# Designing a nanobody against ClpS

The target is the Clp protease protein ClpS from Bacteroidota.

Target sequence: MATFIQNSIRDYEDPKRKYEEDVLVLDEVDDVYKLILHNDDIHTFDEVINALIEICNHDLLQAEQCTMLVHYKGKCTVKTGSMDLLKPMHEKLIARSLTSEIV

Starting nanobody, numbered sequentially along the chain: QVQLQESGGGSVQAGGSLTLSCAASGYTDSPSYMGWFRQAPGKENEGVAAIFIRSGSPTYADSVKGRFTISRDNAKDTVYLRMNSLKPEDTAIYYCASYTLRLSYGGSEVYWGQGTQVTVSS

A model of the two together, with the target as the first chain:
Amino acid sequence: MATFIQNSIRDYEDPKRKYEEDVLVLDEVDDVYKLILHNDDIHTFDEVINALIEICNHDLLQAEQCTMLVHYKGKCTVKTGSMDLLKPMHEKLIARSLTSEIV
Amino acid sequence: QVQLQESGGGSVQAGGSLTLSCAASGYTDSPSYMGWFRQAPGKENEGVAAIFIRSGSPTYADSVKGRFTISRDNAKDTVYLRMNSLKPEDTAIYYCASYTLRLSYGGSEVYWGQGTQVTVSS
Repeated sequence: MATFIQNSIRDYEDPKRKYEEDVLVLDEVDDVYKLILHNDDIHTFDEVINALIEICNHDLLQAEQCTMLVHYKGKCTVKTGSMDLLKPMHEKLIARSLTSEIV
Repeated sequence: QVQLQESGGGSVQAGGSLTLSCAASGYTDSPSYMGWFRQAPGKENEGVAAIFIRSGSPTYADSVKGRFTISRDNAKDTVYLRMNSLKPEDTAIYYCASYTLRLSYGGSEVYWGQGTQVTVSS
């Protein structure tokens, strides 16, 4: 039963793909970090979807897919980019008691 | 408590169409996902279609893609499964499922309907 829903979200794996196409024109790649969201037993889907839209600039479909990956796989890369981009997003996620990290 | 009421099942000849509906009520938190599963005699349950309630984004099993369409109403408490080009192998009891999801799997709630029979004759 759960496998059916998992298959629906595997086509959306990571927003990194679009940013990698843009990064190919950059000659300095020392700012390719990942912002990872981890699961918890506290937050509802709606709370997490709203956070991803508001903090990480996801559209609704992207936020739903990432939230489902966090639910199902335990974590999801929600943004890639420089530390300057990701650090404020990470801090805002932490302020909502969500569990995030930059790697 | 959460109740799911399926309707729209019945008998149809191959190539025909049916539309199933499933109305959710009695929930405290709105469903995140709703979907349809089916079980034919002697077979395991298989997923048919599901929909994100908030966005309306659908998902289909490969065996029904292009033939079945899942949708939800504007009130977001009822989902529909329009089944076209029905085949005898679509014969099954169709169950509605509703998922109220938390970020971790362990906090989520799943509810099932009682099922509605769909019979497709040659």

Every structure and effect described here is predicted, and none comes from measurement.

## The CDR loops and the target surface

Problem: Is it worth making A50T in the binder's CDR2, together with L103M and G106N in CDR3?

Solution: Probably, yes. A gain in binding is predicted. The starting design has no reliable placement on the target, whereas this candidate does. Binder M103 lies against target N39, H43, T44, F45, V48, T67, V70 and H71, and its backbone hydrogen-bonds to N39, H71 and the backbone of H43. Binder T50 only grazes target S8, and binder N106 makes no lasting contact. The methionine looks central, but the three mutations share the credit. This candidate becomes the template.

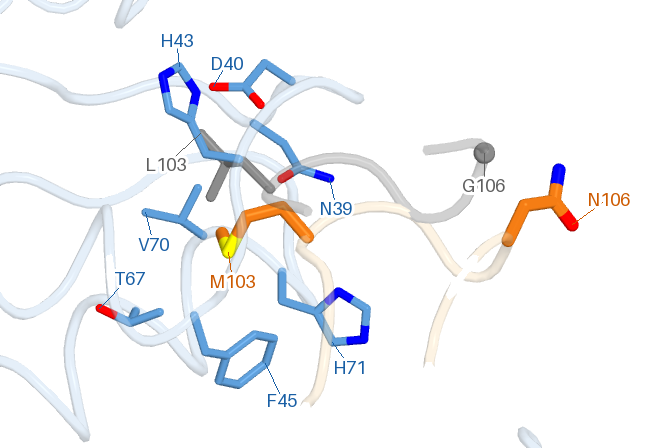
L103M and G106N near target N39, H43, V70 and H71, with old side chains in gray, new ones in orange and target residues in blue. Each close-up shows one of several predicted models, with close polar atoms joined by dashes; the description keeps to bonds found in a majority of the models.

Problem: Is it true that S55G in CDR2 would leave binding unaffected?

Solution: No, binding is predicted to drop. Binder S55 rests against target L60, and with glycine the complex is no longer well defined. Losing that contact or loosening the loop could be responsible. The template keeps serine.

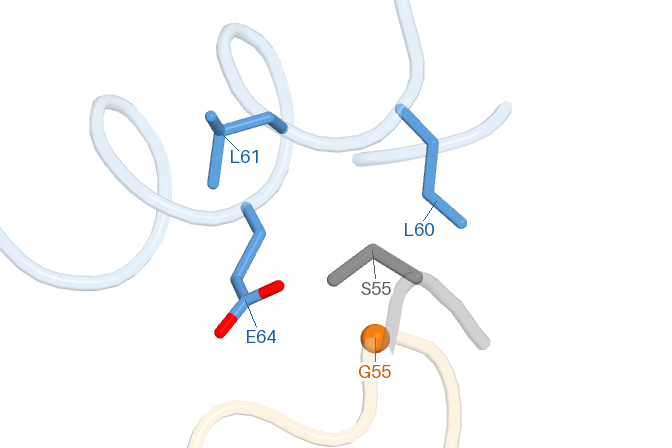
S55G beside target L60, L61 and E64.

Problem: What does S32R in CDR1 do to complex formation?

Solution: Complex formation is predicted to be disfavoured. Binder S32 hydrogen-bonds to target D46. Arginine might seem a natural partner for aspartate, yet the candidate finds no convincing fit, perhaps because the side chain is too long for the space. Serine stays.

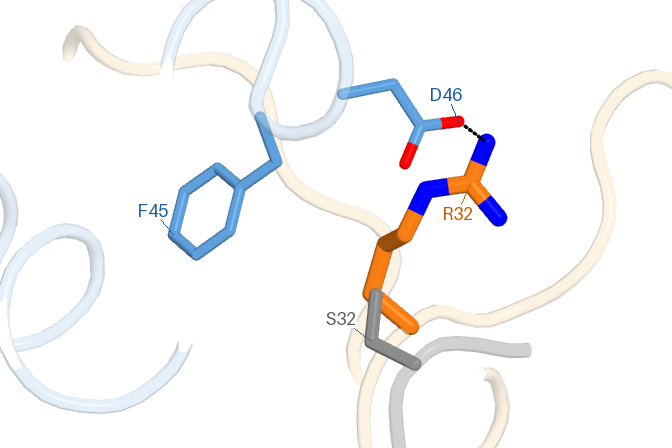
S32R beside target F45 and D46.

Problem: Should I expect Y99L, M103V and S104D in CDR3 to boost binding?

Solution: No, expect a steep decline. In the template, binder Y99 touches target I5, binder M103 fills the site around target V48, and binder S104 touches target D41. The candidate cannot be placed reliably and is dropped. Valine may reach too little of the site and aspartate may repel target D41, though neither is tested alone.

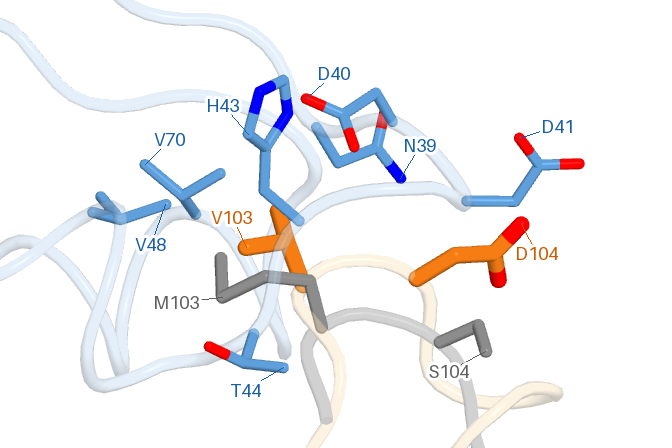
M103V and S104D near target D40, D41, H43, V48 and V70.

Problem: Does a candidate with S32R and Y33Q in CDR1 and S57R in CDR2 show enhanced affinity over the template?

Solution: No, predicted affinity is greatly diminished, and no clear binding mode remains. In the template, binder Y33 only brushes target F45, E64 and M68, as binder S57 does target L61 and E64. S32R, which removes the serine bonded to target D46, is already harmful alone, and the larger loss suggests that the other mutations add to the damage. None is kept.

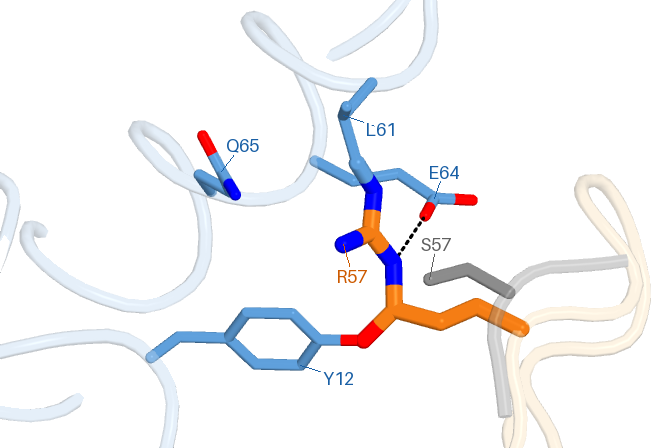
S57R near target Y12, L61, E64 and Q65.

Problem: How do Y99F, L101I and R102L in CDR3 affect affinity?

Solution: Predicted affinity decreases, so the template stands. Binder Y99, L101 and R102 lie against target I5, F45 and T44 respectively, and the leucine also pairs its backbone with that of target F45. The candidate's placement is uncertain. Isoleucine branches close to the backbone and might disturb that pairing, but the lost hydroxyl or positive charge could also matter.

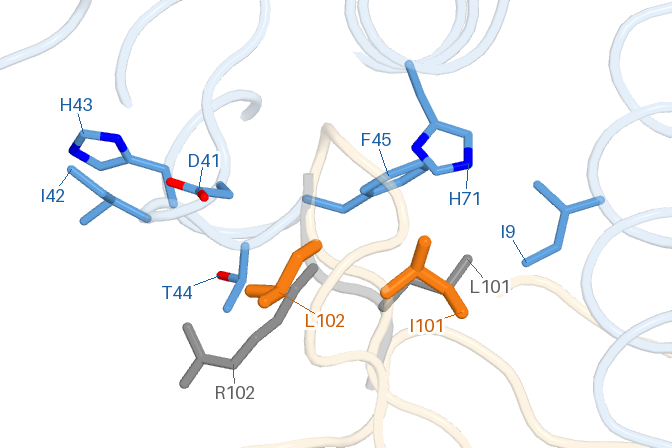
L101I and R102L near target I42, T44, F45 and H71.

## Around target H71, D46 and D41

Problem: Are P31I in CDR1 and Y105P and E109D in CDR3 worth making?

Solution: Probably, yes. A large gain in binding is predicted. Binder Y105 contacts target Q6 and H71, while the proline keeps only H71. Binder positions 31 and 109 have no persistent contact before or after.

The binder also shifts. Its S32, T59 and L101 gain contacts with target F45, S8 and H71 respectively, while its S32 loses the hydrogen bond to target D46 and its M103 leaves target T44 and F45. Proline may stiffen CDR3 in a useful shape, although its effect is not isolated. All three mutations enter the template.

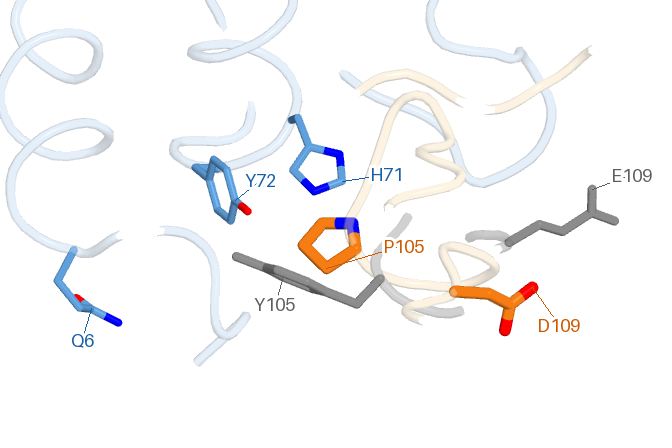
Y105P and E109D, shown with target Q6, H71 and Y72.

Problem: Would Y33F in CDR1, with F52L and R54Y in CDR2, leave binding unaffected?

Solution: No, predicted binding drops sharply, and the candidate has no settled position. Binder Y33 and F52 rest on target M68 and E64 respectively. Binder R54 forms a salt bridge with target D46, hydrogen-bonds to N50 and leans on L60. Tyrosine cannot supply that salt bridge, which plausibly explains part of the loss. The template is unchanged.

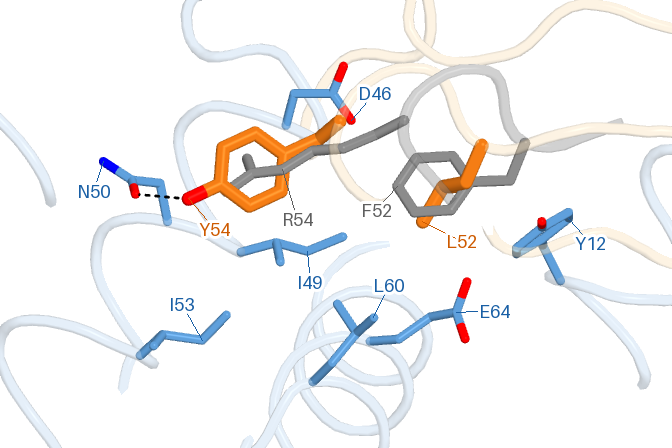
R54Y and F52L near target D46, N50, L60 and E64.

Problem: What happens to complex formation with R54K in CDR2 plus P105T and V110T in CDR3?

Solution: It is predicted to be strongly disfavoured, with no dependable arrangement of the two chains. Lysine keeps the charge but may not span target D46 and N50 as arginine does. Threonine removes the proline ring from beside target H71, while binder V110 has no stable contact to lose. The causes cannot be separated, and the candidate is set aside.

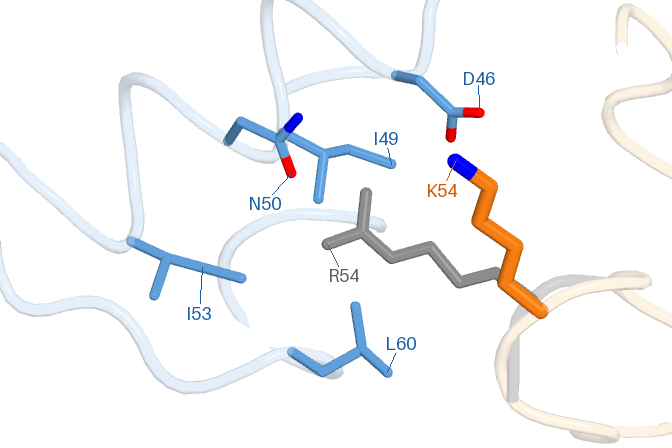
R54K, laid onto the template's pose, near target D46, N50 and L60.

Problem: Should I expect a boost from S104L alone?

Solution: No, expect a large decline in binding. In CDR3, binder S104 touches target N39, hydrogen-bonds to D41, and engages the backbone of D40 through both its own backbone and its side chain. With leucine, no credible complex emerges. This acidic target loop probably suits a small hydroxyl much better than a bulky hydrocarbon, and serine is retained.

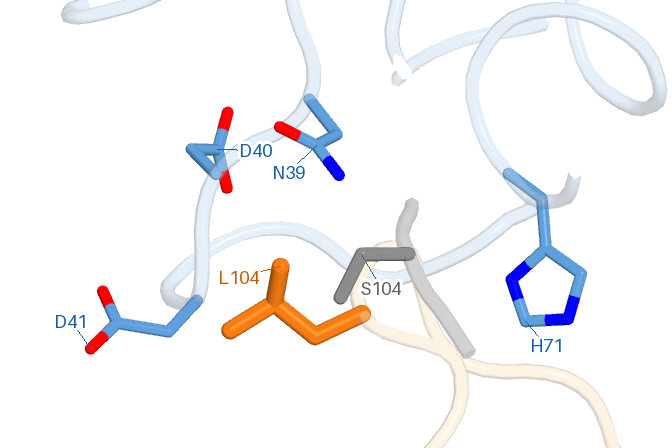
S104L near target N39, D40, D41 and H71.

Problem: Do Y33H in CDR1 and M103I and P105M in CDR3 enhance affinity over the template?

Solution: No, predicted affinity is much diminished, and the binding mode becomes unclear. Binder M103 now nestles among target L37, N39, D40, H43, V48, V70 and L98, where isoleucine may fit poorly. The other mutations replace the binder's contacts with target M68 and H71, so blame cannot be assigned. Nothing carries forward.

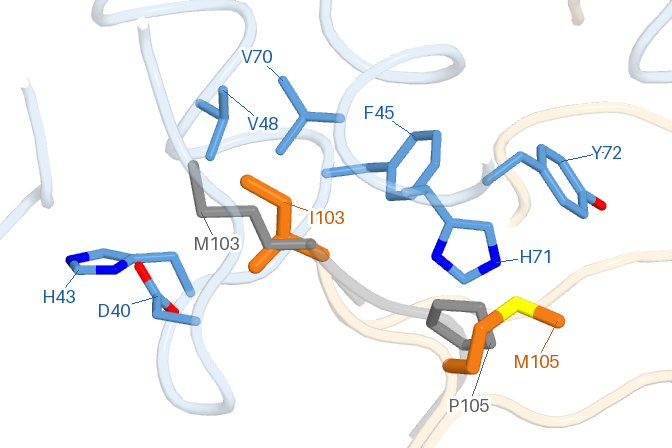
M103I and P105M near target H43, V48, V70 and H71.

Problem: What is the effect of P105R alone on affinity?

Solution: Predicted affinity decreases greatly. Binder P105 sits against target H71, and the arginine candidate has no trustworthy placement. This supports the idea that proline's compact ring or restricted backbone helps CDR3 fit. Proline remains in the template.

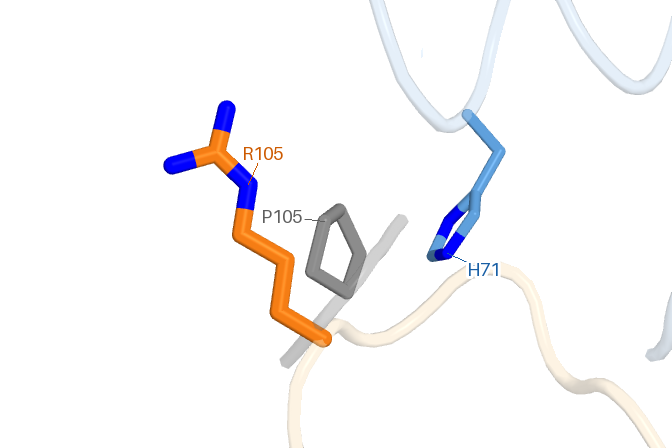
P105R beside target H71.

## The hydrophobic surface near target M68 and F45

Problem: Is it worth combining Y33A in CDR1 with the CDR3 reversions M103L and N106G?

Solution: Not for binding, as little change is expected. Binder A33 gives up target M68 and only skims I5. Binder L103 keeps target N39, D40, V48, V70 and the backbone bond to H43, but no longer reaches L37 or L98. Binder G106 has just a faint contact with target D41, where asparagine rests, and binder Y99 gains target A2. Leucine thus appears tolerable in this combination, although opposing effects could cancel. The template stays.

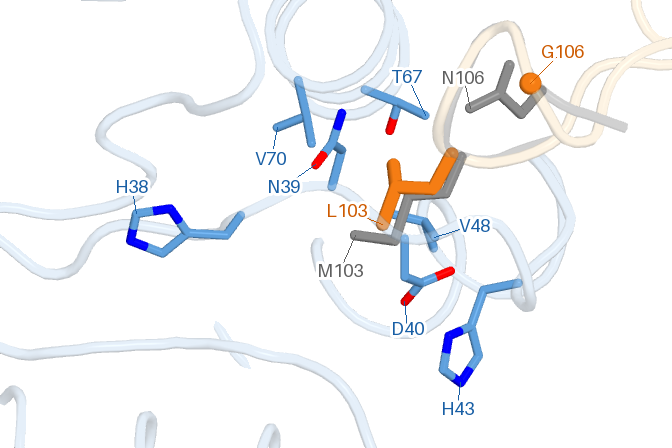
M103L and N106G near target N39, D40, H43, V48 and V70.

Problem: Is it true that Y33I would leave binding unaffected?

Solution: No, binding is predicted to rise. Binder Y33 rests on target M68, whereas isoleucine touches both M68 and I5. A branched aliphatic side chain seems to fit between these hydrophobic helix residues better than a flat ring. Y33I joins the template.

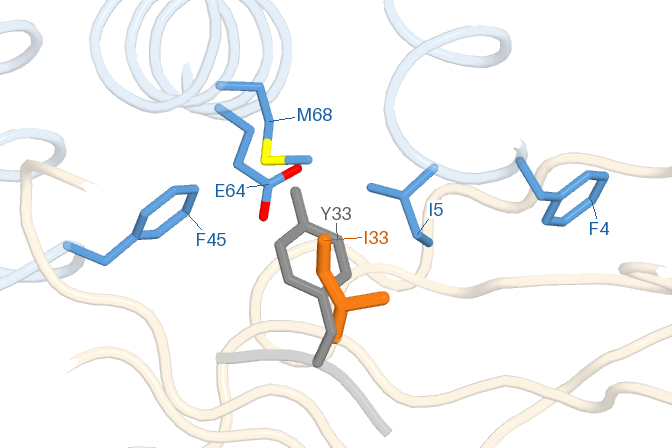
Y33I near target F4, I5, F45 and M68.

Problem: How does L101K in CDR3 change complex formation?

Solution: Complex formation is predicted to be heavily disfavoured. Binder L101 lies against target F45 and H71 and shares a backbone hydrogen bond with F45. The lysine candidate lacks a well-defined fit, probably because a charge is costly to bury beside those rings. Leucine is kept.

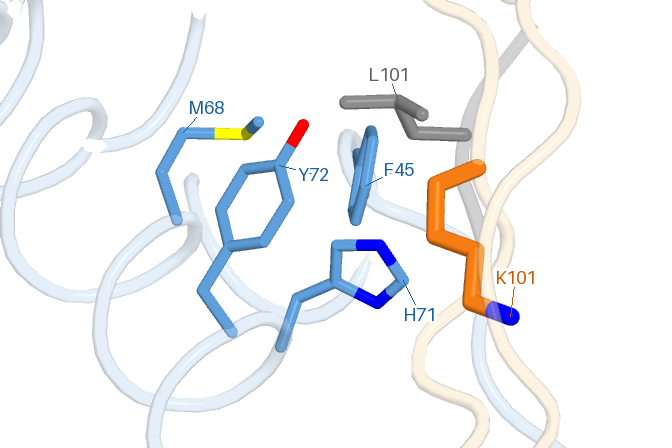
L101K near target F45, M68, H71 and Y72.

## The target's acidic patches

Problem: Should I expect S32Y in CDR1, with R54Y and S55R in CDR2, to boost binding?

Solution: No, expect a severe decline. Binder S32 touches target F45, binder R54 pairs with target D46, and binder S55 touches target L60 while hydrogen-bonding to E64. The candidate cannot be positioned with confidence and is discarded. Crowding at the serine sites and loss of the salt bridge are both plausible causes.

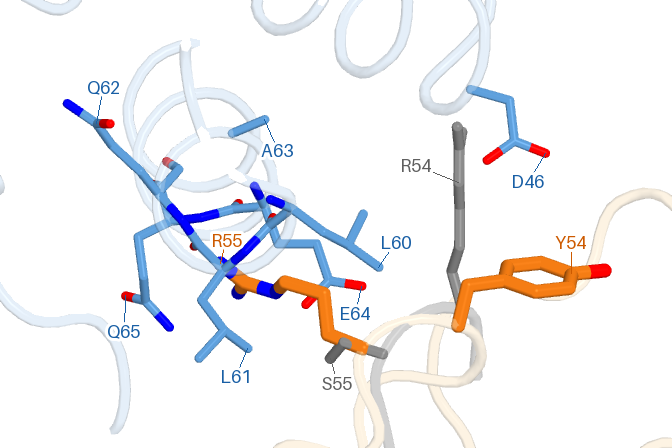
R54Y and S55R, laid onto the template's pose, near target D46, L60 and E64.

Problem: Does the candidate with D29E, R54E and S104G, one in each CDR, show enhanced affinity?

Solution: No, predicted affinity is greatly diminished. Binder E54 loses the bonds to target D46 and N50 and merely grazes L60 and E64, consistent with charge repulsion. Binder G104 keeps the backbone bond to target D40 and adds one to H71, but lacks serine's side-chain bonds. Binder position 29 has no steady contact either way.

Elsewhere, binder R102 gains target T44, but binder I33, F52 and P105 lose target I5, F45 and H71 respectively. The template is retained.

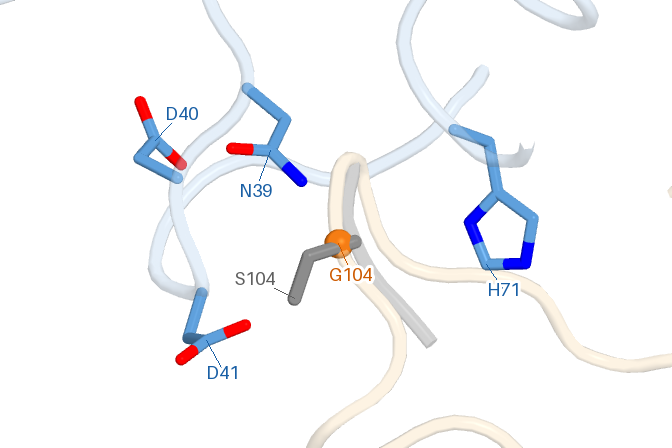
S104G near target N39, D40, D41 and H71.

Problem: What effect do Y99T, L101F and S104D in CDR3 have on affinity?

Solution: Predicted affinity decreases steeply, leaving no clear binding mode. Threonine may fall short of target I5, phenylalanine may crowd target F45 and H71, and aspartate puts a negative charge where serine bonds to target D40 and D41. Any of these could contribute, and the template stands.

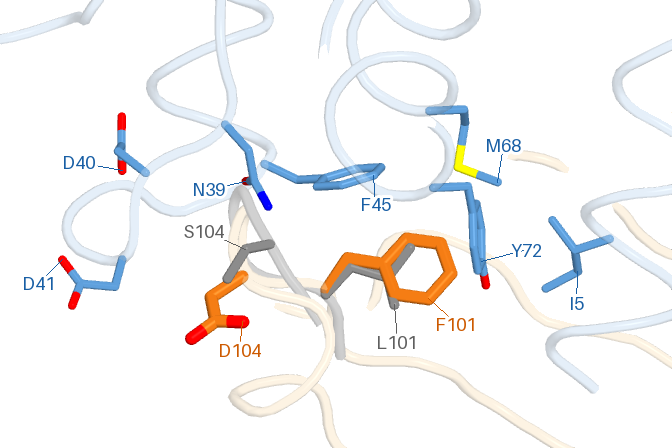
L101F and S104D near target D40, D41, F45 and M68.

## The whole interface

The best design carries P31I, Y33I, A50T, L103M, Y105P, G106N and E109D. It is predicted to bind far better than the start, with a confidently modelled interface.

Its sequence is: QVQLQESGGGSVQAGGSLTLSCAASGYTDSISIMGWFRQAPGKENEGVATIFIRSGSPTYADSVKGRFTISRDNAKDTVYLRMNSLKPEDTAIYYCASYTLRMSPNGSDVYWGQGTQVTVSS

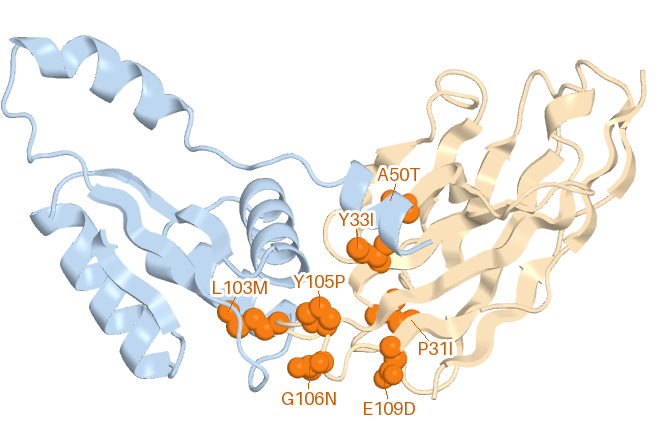
The whole complex, with the target in pale blue, the binder in pale orange and side chains that differ from the start as orange spheres.

The predictions favour a CDR3 whose backbone pairs with target D40, H43 and F45. On the binder, that goes with leucine at 101, methionine or possibly leucine at 103, a small hydrogen-bonding serine at 104 and proline at 105.

In the other loops, they favour binder R54 facing target D46 and N50, serines at binder positions 32 and 55, and isoleucine at 33 between target I5 and M68. Binder T50 and Y99 and framework residues F37, N45 and W112 together cover target M1, F4 and I5, though none is tested alone.

The single mutations argue against lysine at binder position 101, leucine at 104, arginine at 32 or 105, and glycine at 55. Less directly, the combined mutations argue against replacing binder R54, putting valine or isoleucine at 103, or pointing acidic side chains at target D40, D41 and D46.